# Designing a nanobody against a Clostridium DUF960 protein

The target was a DUF960 domain-containing protein from Clostridium.

Target sequence: MVSRQVNEIVPVEIQILMWNMIDELKLKIELDYLQIFRLKKKEDKVIIEHEQEVPPYKEQYELHEDNISIEHDIKIYVIDSIDYSTMILSSEY

Starting nanobody, numbered sequentially along the chain: QLQLVESGGGLVQAGGSMRLSCAASRNIDIYWMGWHRQAPGKQRELVAKIGRLISSYADSVKGRFTISRDNTKNTVYLQMNSLKVEDTAVYYCAAQIPFEPDDYWGQGTQVTVSS

Predicted starting complex, target first:
């Protein structure tokens, strides 16, 4: 599930990308219940950091598509519950 | 089967630049493409990888190396700037489809950085 605020400010391509990044991480290590994404605007690039605390994982990616952008830095939590996961802004936590 | 052929390696002085190319035998749009390197006596390490929308880099090369791809030529590039002696290694092109166990590898190209 994706919160209304995430839907309003995060491009859908980046939302899909974040779900895919979690799915790919699951193939390598055990997922923490909390996945942290930091979307950063740097000189017309979008930088995407993906992090979890336990087991430790932190990776930084550069988006190389020009037509996908963000206006501000955005911190996003994906929180796993028993039946589904929820994507929200960190301010919504 | 996907075949990968690296080119562009050689001898370069420290501080110099070099571009590696990796030609694929078929379309690479769905693959994670990457460059790995192996220095003598060391384990092979990931240098950079590129997917459909995103790329990432090892900390040791951030700001100096750039991975890119040209899907019309089925080719991946590694632009290496500000080269250091520590960058001396055999560089390998690799490809992986998400959610599949097998990787594809080229035979490697030697990069030697002299001081």
């Amino acid at each position: 599930m994706v919160s209304r605020q995430v839907n309003e400010i995060v491009p859908v391509e980046i939302q899909i990308l974040m779900w895919n990044m979690i799915d790919e991480l699951k193939l390598k290590i055990e997922l923490d219940y909390l996945q942290i994404f930091r979307l950063k605007k740097k000189e017309d690039k979008v930088i995407i950091e993906h992090e979890q605390e336990v087991p430790p994982y932190k990776e930084q990616y550069e988006l190389h598509e020009d037509n996908i952008s963000i206006e501000h830095d955005i911190k996003i939590y994906v929180i796993d519950s028993i039946d589904y996961s929820t994507m929200i802004l960190s301010s919504e936590y | 089967q996907l075949q990968l052929v690296e080119s562009g390696g050689g001898l370069v002085q420290a501080g110099g630049s070099m571009r590696l190319s990796c030609a694929a035998s078929r379309n690479i749009d769905i693959y994670w493409m990457g460059w790995h390197r192996q220095a003598p006596g060391k384990q092979r390490e990931l240098v950079a990888k590129i997917g459909r929308l995103i790329s990432s880099y090892a900390d040791s090369v951030k700001g100096r190396f750039t991975i890119s791809r040209d899907n019309t030529k089925n080719t991946v590039y590694l632009q290496m700037n500000s080269l250091k002696v520590e960058d001396t290694a055999v560089y390998y092109c690799a490809a992986q489809i998400p959610f599949e166990p097998d990787d594809y590898w080229g035979q490697g190209t030697q990069v030697t950085v002299s001081s």

Every structure described here, like every gain, loss or lack of change in stability, was estimated by computation rather than measured.

## CDR2 and the target's nonpolar patch

The first variant, I50->N/I54->G in the nanobody's CDR2, was predicted to destabilize the complex severely relative to the starting design, which remained the baseline. I50 had rested against target H64, while I54 had lain among target L17 and M21 on a helix and Y61, E62 and L63 on a strand. The variant could not be placed reliably. Stripping the side chain from that largely nonpolar patch was a likely cause, though the polar substitution at 50 may have contributed.

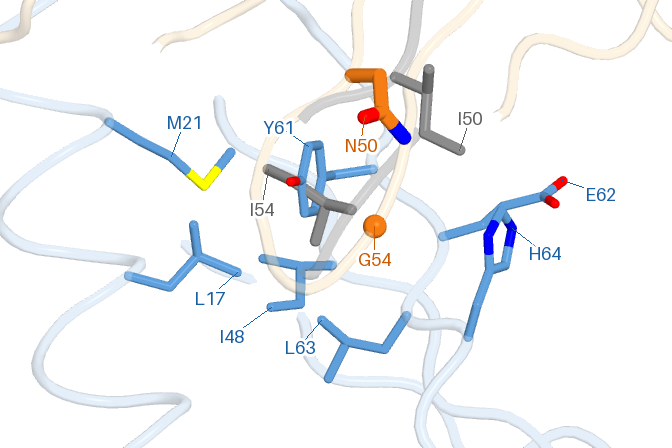
I50->N/I54->G near target L17, M21, Y61, L63 and H64, with old side chains in gray, new ones in orange and target residues in blue. The close-ups each come from a single predicted structure, whose polar contacts are dashed; the description keeps to bonds found in a majority of the models.

L53->Y, also in CDR2, made the predicted complex less stable. L53 had formed a main-chain hydrogen bond with the backbone of target H64 and leaned against E65 in the same target loop. With tyrosine no dependable binding mode emerged, so the contacts could not show what the ring or its hydroxyl had disturbed.

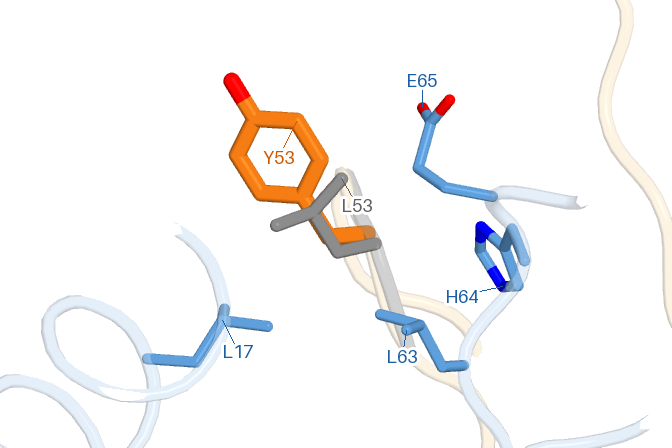
L53->Y beside target L17, L63, H64 and E65.

R52->D/L53->A was predicted to destabilize the complex. Both positions kept their backbone hydrogen bonds to target H64, and the alanine touched target L17, but nanobody G51 lost its bond to H64 and I54 lost contact with target M21. The loop seemed to have settled differently, whether from the charge reversal or the smaller side chain.

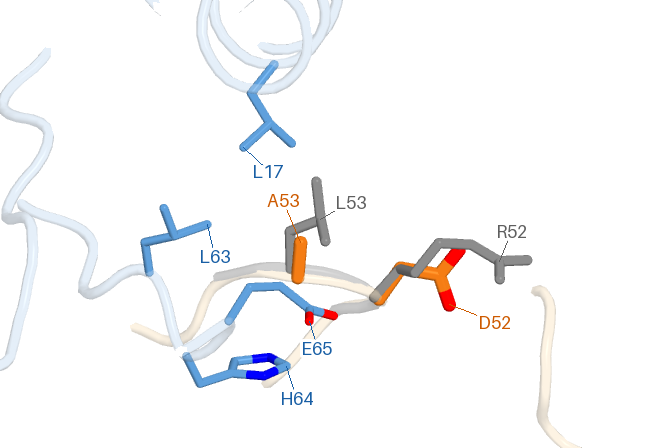
R52->D/L53->A with target L17, H64 and E65.

I54->L was predicted to stabilize the complex and became the new baseline. Leucine kept the contacts with target L17, M21, Y61 and L63 and gave up the one with E62. Nearby, nanobody L53 reached target L17 and S56 gained a hydrogen bond to target E59, although R52 lost its backbone bond to target H64. Leucine has the same volume as isoleucine but branches one carbon farther from the backbone, so the gain probably came from shape.

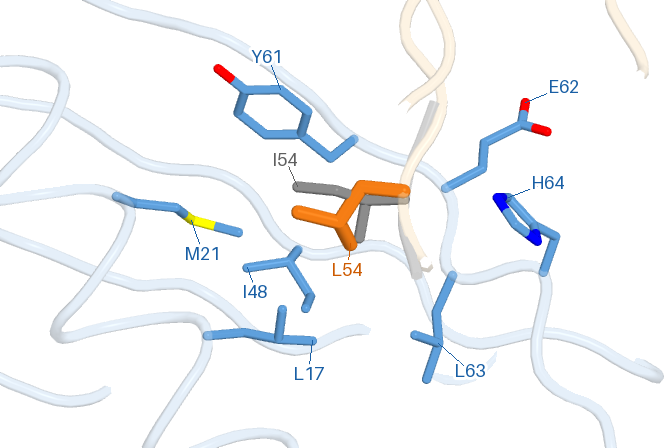
I54->L among target L17, M21, Y61, E62 and L63.

## CDR2 along the target strand

With R52->K/S55->G, the modelled complex lost stability. R52 had only grazed target H64, and lysine found no lasting partner. Glycine preserved the main-chain hydrogen bond that S55 had made with target E62, yet nanobody G51, L53 and L54 each lost a backbone bond to target H64. Its flexibility may have loosened the loop, but the two mutations were not separated.

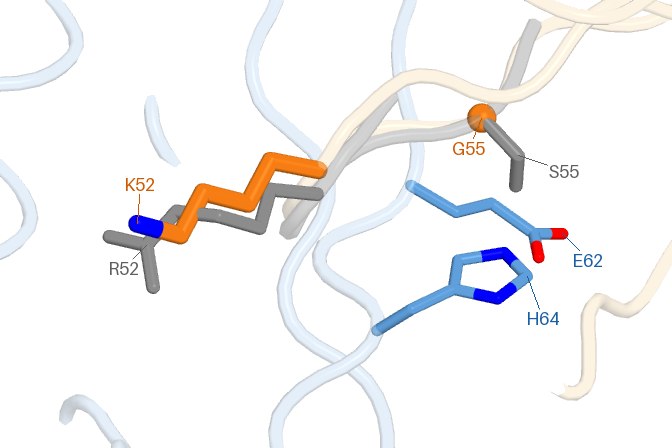
R52->K/S55->G next to target E62 and H64.

K49->W/R52->S, again in CDR2, was predicted to be strongly destabilizing. K49 had sat close to target K28, so removing its positive charge might have seemed helpful, and R52 had made little contact. Nevertheless, the variant had no convincing placement. Tryptophan may have been too bulky, or the arginine may have mattered more than its contacts suggested.

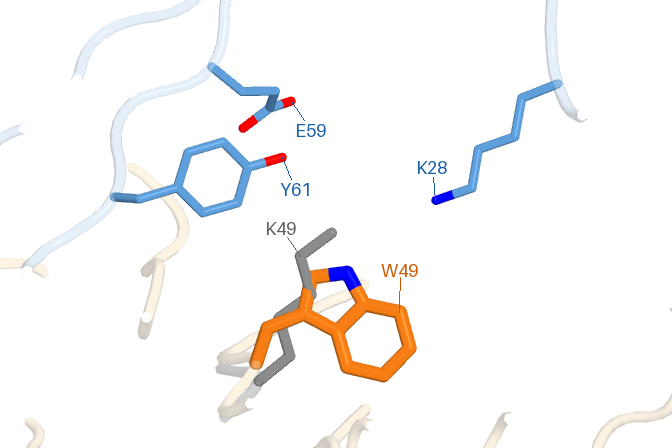
K49->W near target K28, E59 and Y61.

L54->Y brought a large predicted destabilization. Leucine had fitted between the target's helix and strand, against L17, M21, Y61 and L63, whereas tyrosine left the nanobody without a well-defined position. A long, rigid ring with a polar tip was presumably a poor match for a site that accommodated compact aliphatic groups.

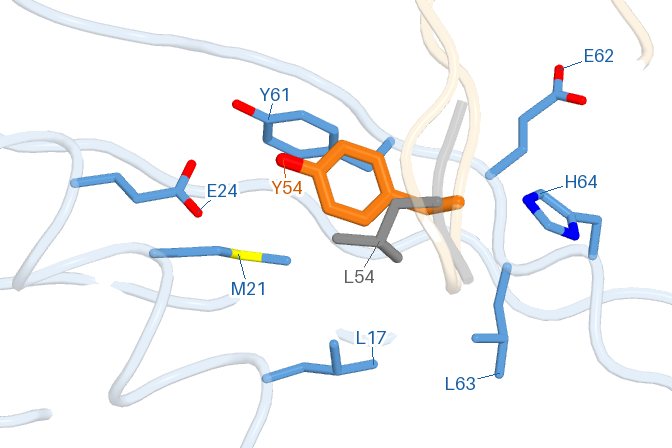
L54->Y, laid onto the baseline's pose, among target L17, M21, Y61 and L63.

S56->G/Y57->V, at the end of CDR2, sharply lowered the computed stability of the complex. S56 had hydrogen-bonded to target E59 and the backbone of Q60 while touching Y61, and nanobody Y57 had lain against target E62. No trustworthy pose remained. Trimming both side chains probably removed support along the strand, and glycine may also have made the backbone too mobile.

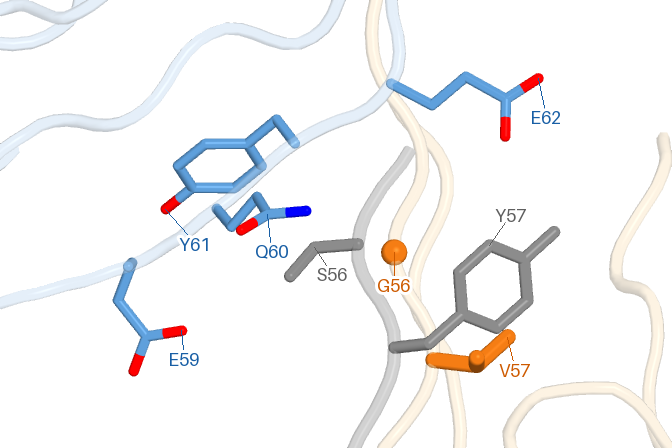
S56->G/Y57->V along target E59, Q60, Y61 and E62.

## Charged residues in CDR2 and the CDR3 contact

S55->R/F99->T, spanning CDR2 and CDR3, was predicted to stabilize the complex, and both mutations joined L54 in the baseline. Arginine kept serine's main-chain bond to target E62, added a salt bridge to that glutamate, and lay against both E62 and H64, despite approaching the positive target K45. F99 had covered target D23, E24 and L27, whereas threonine merely brushed L27 and nanobody P98 now met E24. R52 regained its backbone bond to target H64, while L53 and L54 each lost one and S56 lost its bond to target E59. The salt bridge was a plausible source of the gain, but neither mutation was made alone.

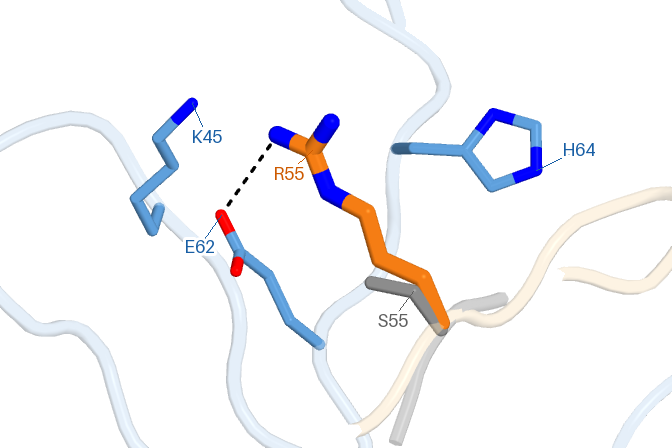
S55->R beside target K45, E62 and H64.

R52->E destabilized the predicted complex. The backbone bond to target H64 survived, and the only contact lost was in CDR3, between nanobody P98 and target E24. Since this face of the target carries several glutamates, turning a positive charge negative may have been unfavorable even without direct side-chain contact.

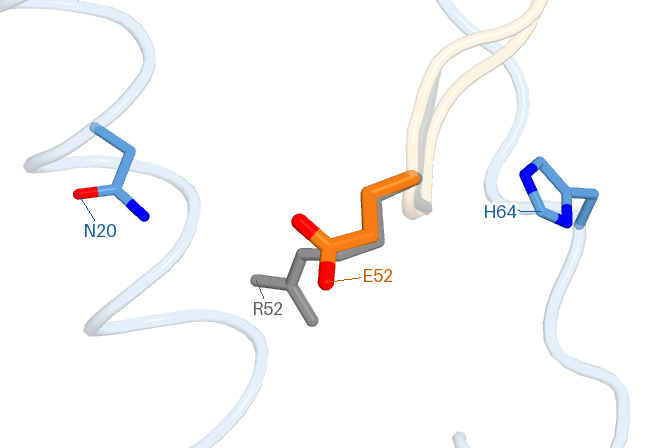
R52->E near target N20 and H64.

For L54->Y/S56->D, the prediction was a much less stable complex. L54 had occupied the nonpolar patch and S56 had touched target Y61, but the variant could not be positioned with any certainty. Tyrosine at 54 had already been very damaging alone, so any further cost of an aspartate near target E59 could not be judged.

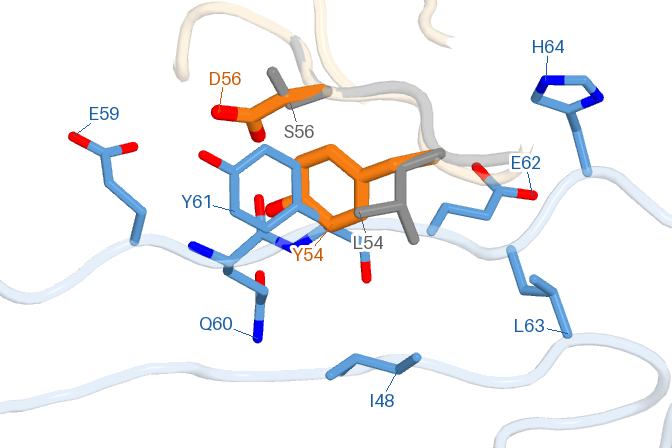
L54->Y/S56->D, superimposed on the baseline's pose, with target E59, Y61 and L63.

R55->K/P98->A was computed to destabilize the complex. Lysine retained the main-chain bond and the packing against target E62 and H64, but not the salt bridge. Its single amino group offers fewer ways to meet a carboxylate than arginine's broad guanidinium. In CDR3, alanine only skimmed target E24 and L27, where proline had sat against E24. Either loss could have mattered.

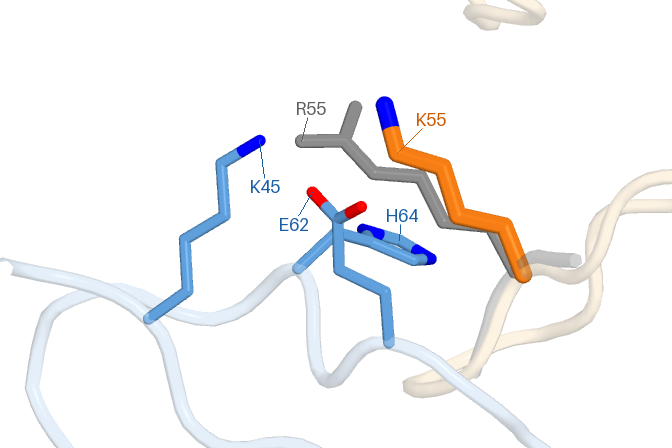
R55->K with target K45, E62 and H64.

## The flanks and centre of CDR2

G51->N/Y57->A increased the predicted stability of the complex, and both mutations were carried into the baseline. Asparagine made the same backbone bond to target H64 as glycine. Y57 by now had only a glancing contact with target E62, and alanine had no steady one. The sole new contact was between nanobody L53 and target L63. Asparagine tolerates some backbone conformations typical of glycine while being less flexible, so it may have steadied the turn, but the contacts did not establish which mutation helped.

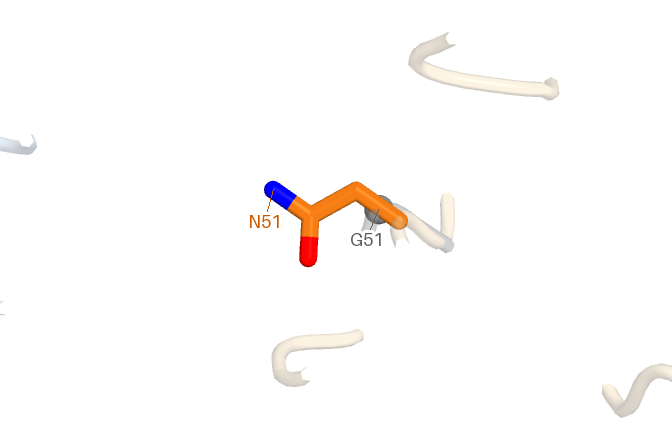
G51->N, with no target residue close enough to be drawn.

L54->N was predicted to destabilize the complex greatly. Leucine's contacts with target L17, M21, Y61 and L63 gave way to a model with no reliable arrangement of the partners. Asparagine resembles leucine in outline, but burying its amide without hydrogen-bond partners is costly, which suggested that the site needed nonpolar character as well as a suitable size.

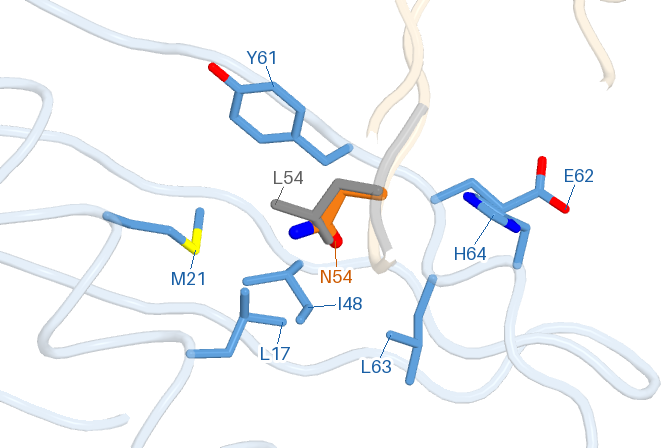
L54->N, placed on the baseline's pose, among target L17, M21, Y61 and L63.

L53->Q/L54->I left the predicted stability essentially unchanged and was not adopted. Glutamine kept the contact with target L17 and the main-chain bond to H64, while losing leucine's contacts with L63 and E65. Isoleucine covered the nonpolar patch and again touched target E62. Leucine's earlier advantage at 54 either depended on its surroundings or was offset here by the glutamine.

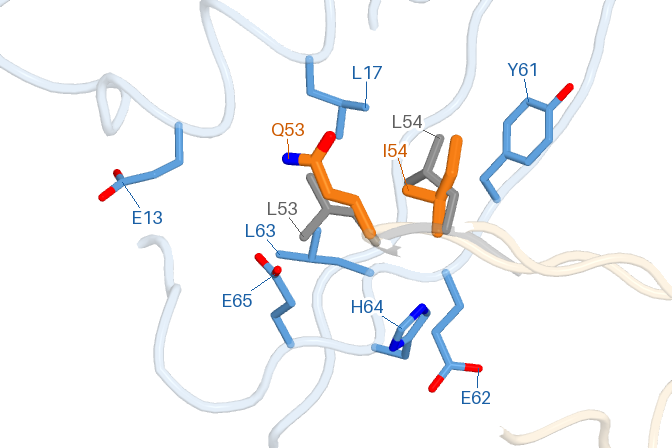
L53->Q/L54->I near target L17, Y61, E62, L63 and H64.

L53->F was predicted to be about neutral, so the baseline kept its leucine. Like glutamine, phenylalanine held on to target L17 and the H64 backbone but let go of L63 and E65, and nanobody L54 lost its contact with target L17. Position 53 thus appeared fairly tolerant. Tyrosine's earlier cost could have reflected its hydroxyl or the different sequence around it, since an aromatic ring was accommodated here.

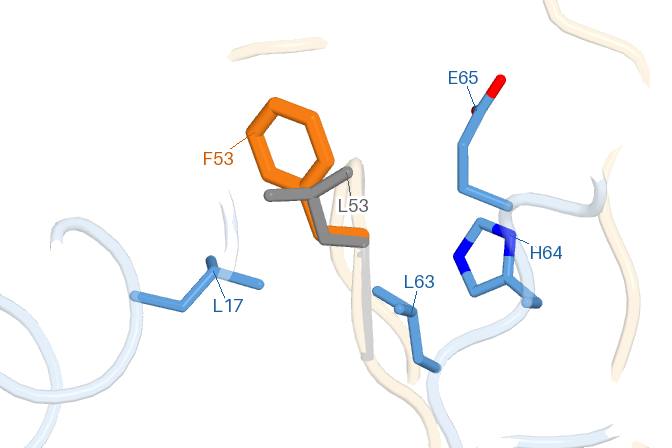
L53->F beside target L17, L63, H64 and E65.

## Around target E62 and E24

R55->T reduced the modelled stability of the complex. Threonine kept the main-chain bond to target E62 and still touched H64, but lost both the salt bridge and the packing with E62, while nanobody L53 came away from target L63. New hydrogen bonds, from the L54 backbone to target H64 and from nanobody S56 and K62 to target Q60, did not compensate. This single mutation gave the clearest evidence for arginine at 55, most likely because of its reach and charge.

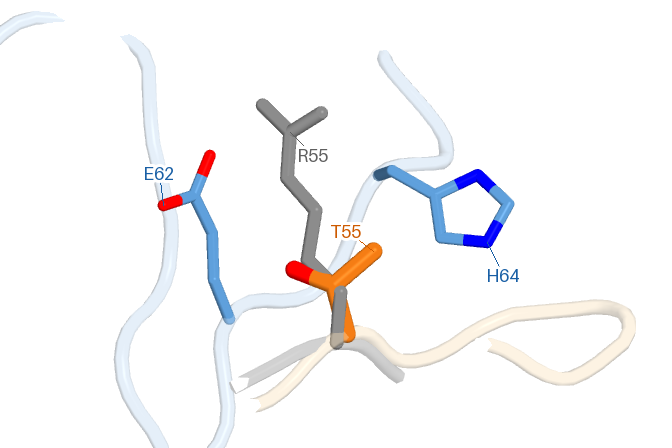
R55->T next to target E62 and H64.

R52->Q/P98->H was predicted to destabilize the complex. Glutamine preserved the backbone bond to target H64, histidine lay against target L27 in place of proline's contact with E24, and nanobody L53 lost its contact with target L63. The cost might have come from losing either the positive charge in CDR2 or proline's restraint on CDR3.

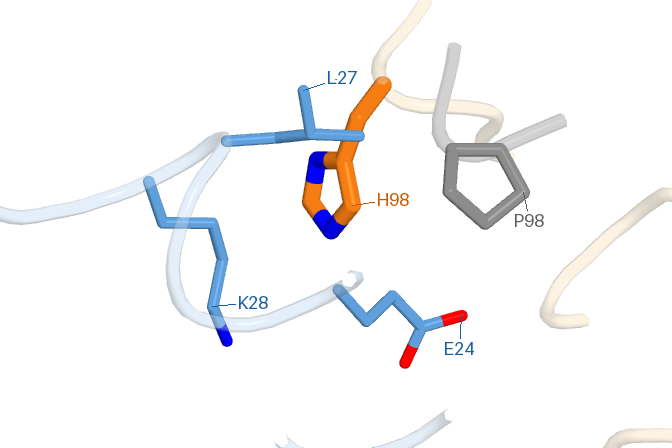
P98->H near target E24, L27 and K28.

R55->K/P98->T gave a less stable complex in the prediction. Lysine again lay against target E62 and H64 and kept the main-chain bond without forming the salt bridge. Threonine met target L27 and K28 instead of E24. Because lysine at 55 only ever appeared together with a replacement of P98, their shares of the loss remained unresolved.

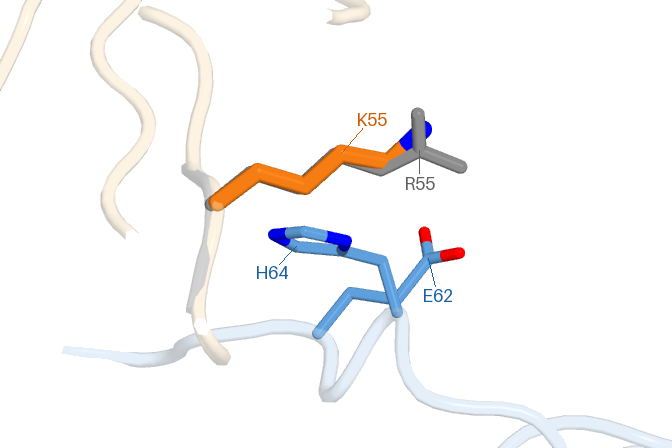
R55->K beside target E62 and H64.

## The whole interface

The best design overall carried G51->N/I54->L/S55->R/Y57->A/F99->T. It was predicted to form a far more stable complex than the starting nanobody, and its interface was modelled with confidence.

Final sequence: QLQLVESGGGLVQAGGSMRLSCAASRNIDIYWMGWHRQAPGKQRELVAKINRLLRSAADSVKGRFTISRDNTKNTVYLQMNSLKVEDTAVYYCAAQIPTEPDDYWGQGTQVTVSS

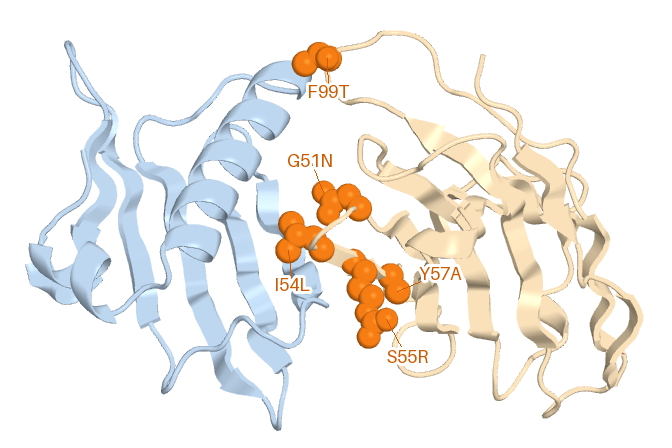
The final complex, with the target in pale blue, the nanobody in pale orange and the side chains that differ from the start as orange spheres.

The predictions favored a binder that laid CDR2 along the target's strand and adjoining loop, with backbone hydrogen bonds from binder positions 51 to 53 to target H64 and from position 55 to target E62. Within that segment they favored a medium-sized aliphatic residue at 54, leucine or in some settings isoleucine, against target L17, M21, Y61 and L63. At 55 they favored arginine, which formed a salt bridge with target E62 that serine, threonine and lysine did not.

Around this core, binder I50 rested on target H64, S56 and CDR1 residue W32 touched target Y61, and W32 and P98 engaged target E24. The predictions supported keeping I50, R52, S56 and P98, although only R52 was ever replaced on its own. Position 53 accepted leucine, phenylalanine or, alongside I54, glutamine, and the aromatic rings at 57 and 99 were dispensable in the combinations carried forward.

The clearest things to avoid, by these predictions, were a polar or bulky aromatic side chain at 54 and a negative charge at 52. Variants that put glycine at 54, 55 or 56, or tryptophan at 49, also lost predicted stability, though each carried a second mutation that may have shared the blame.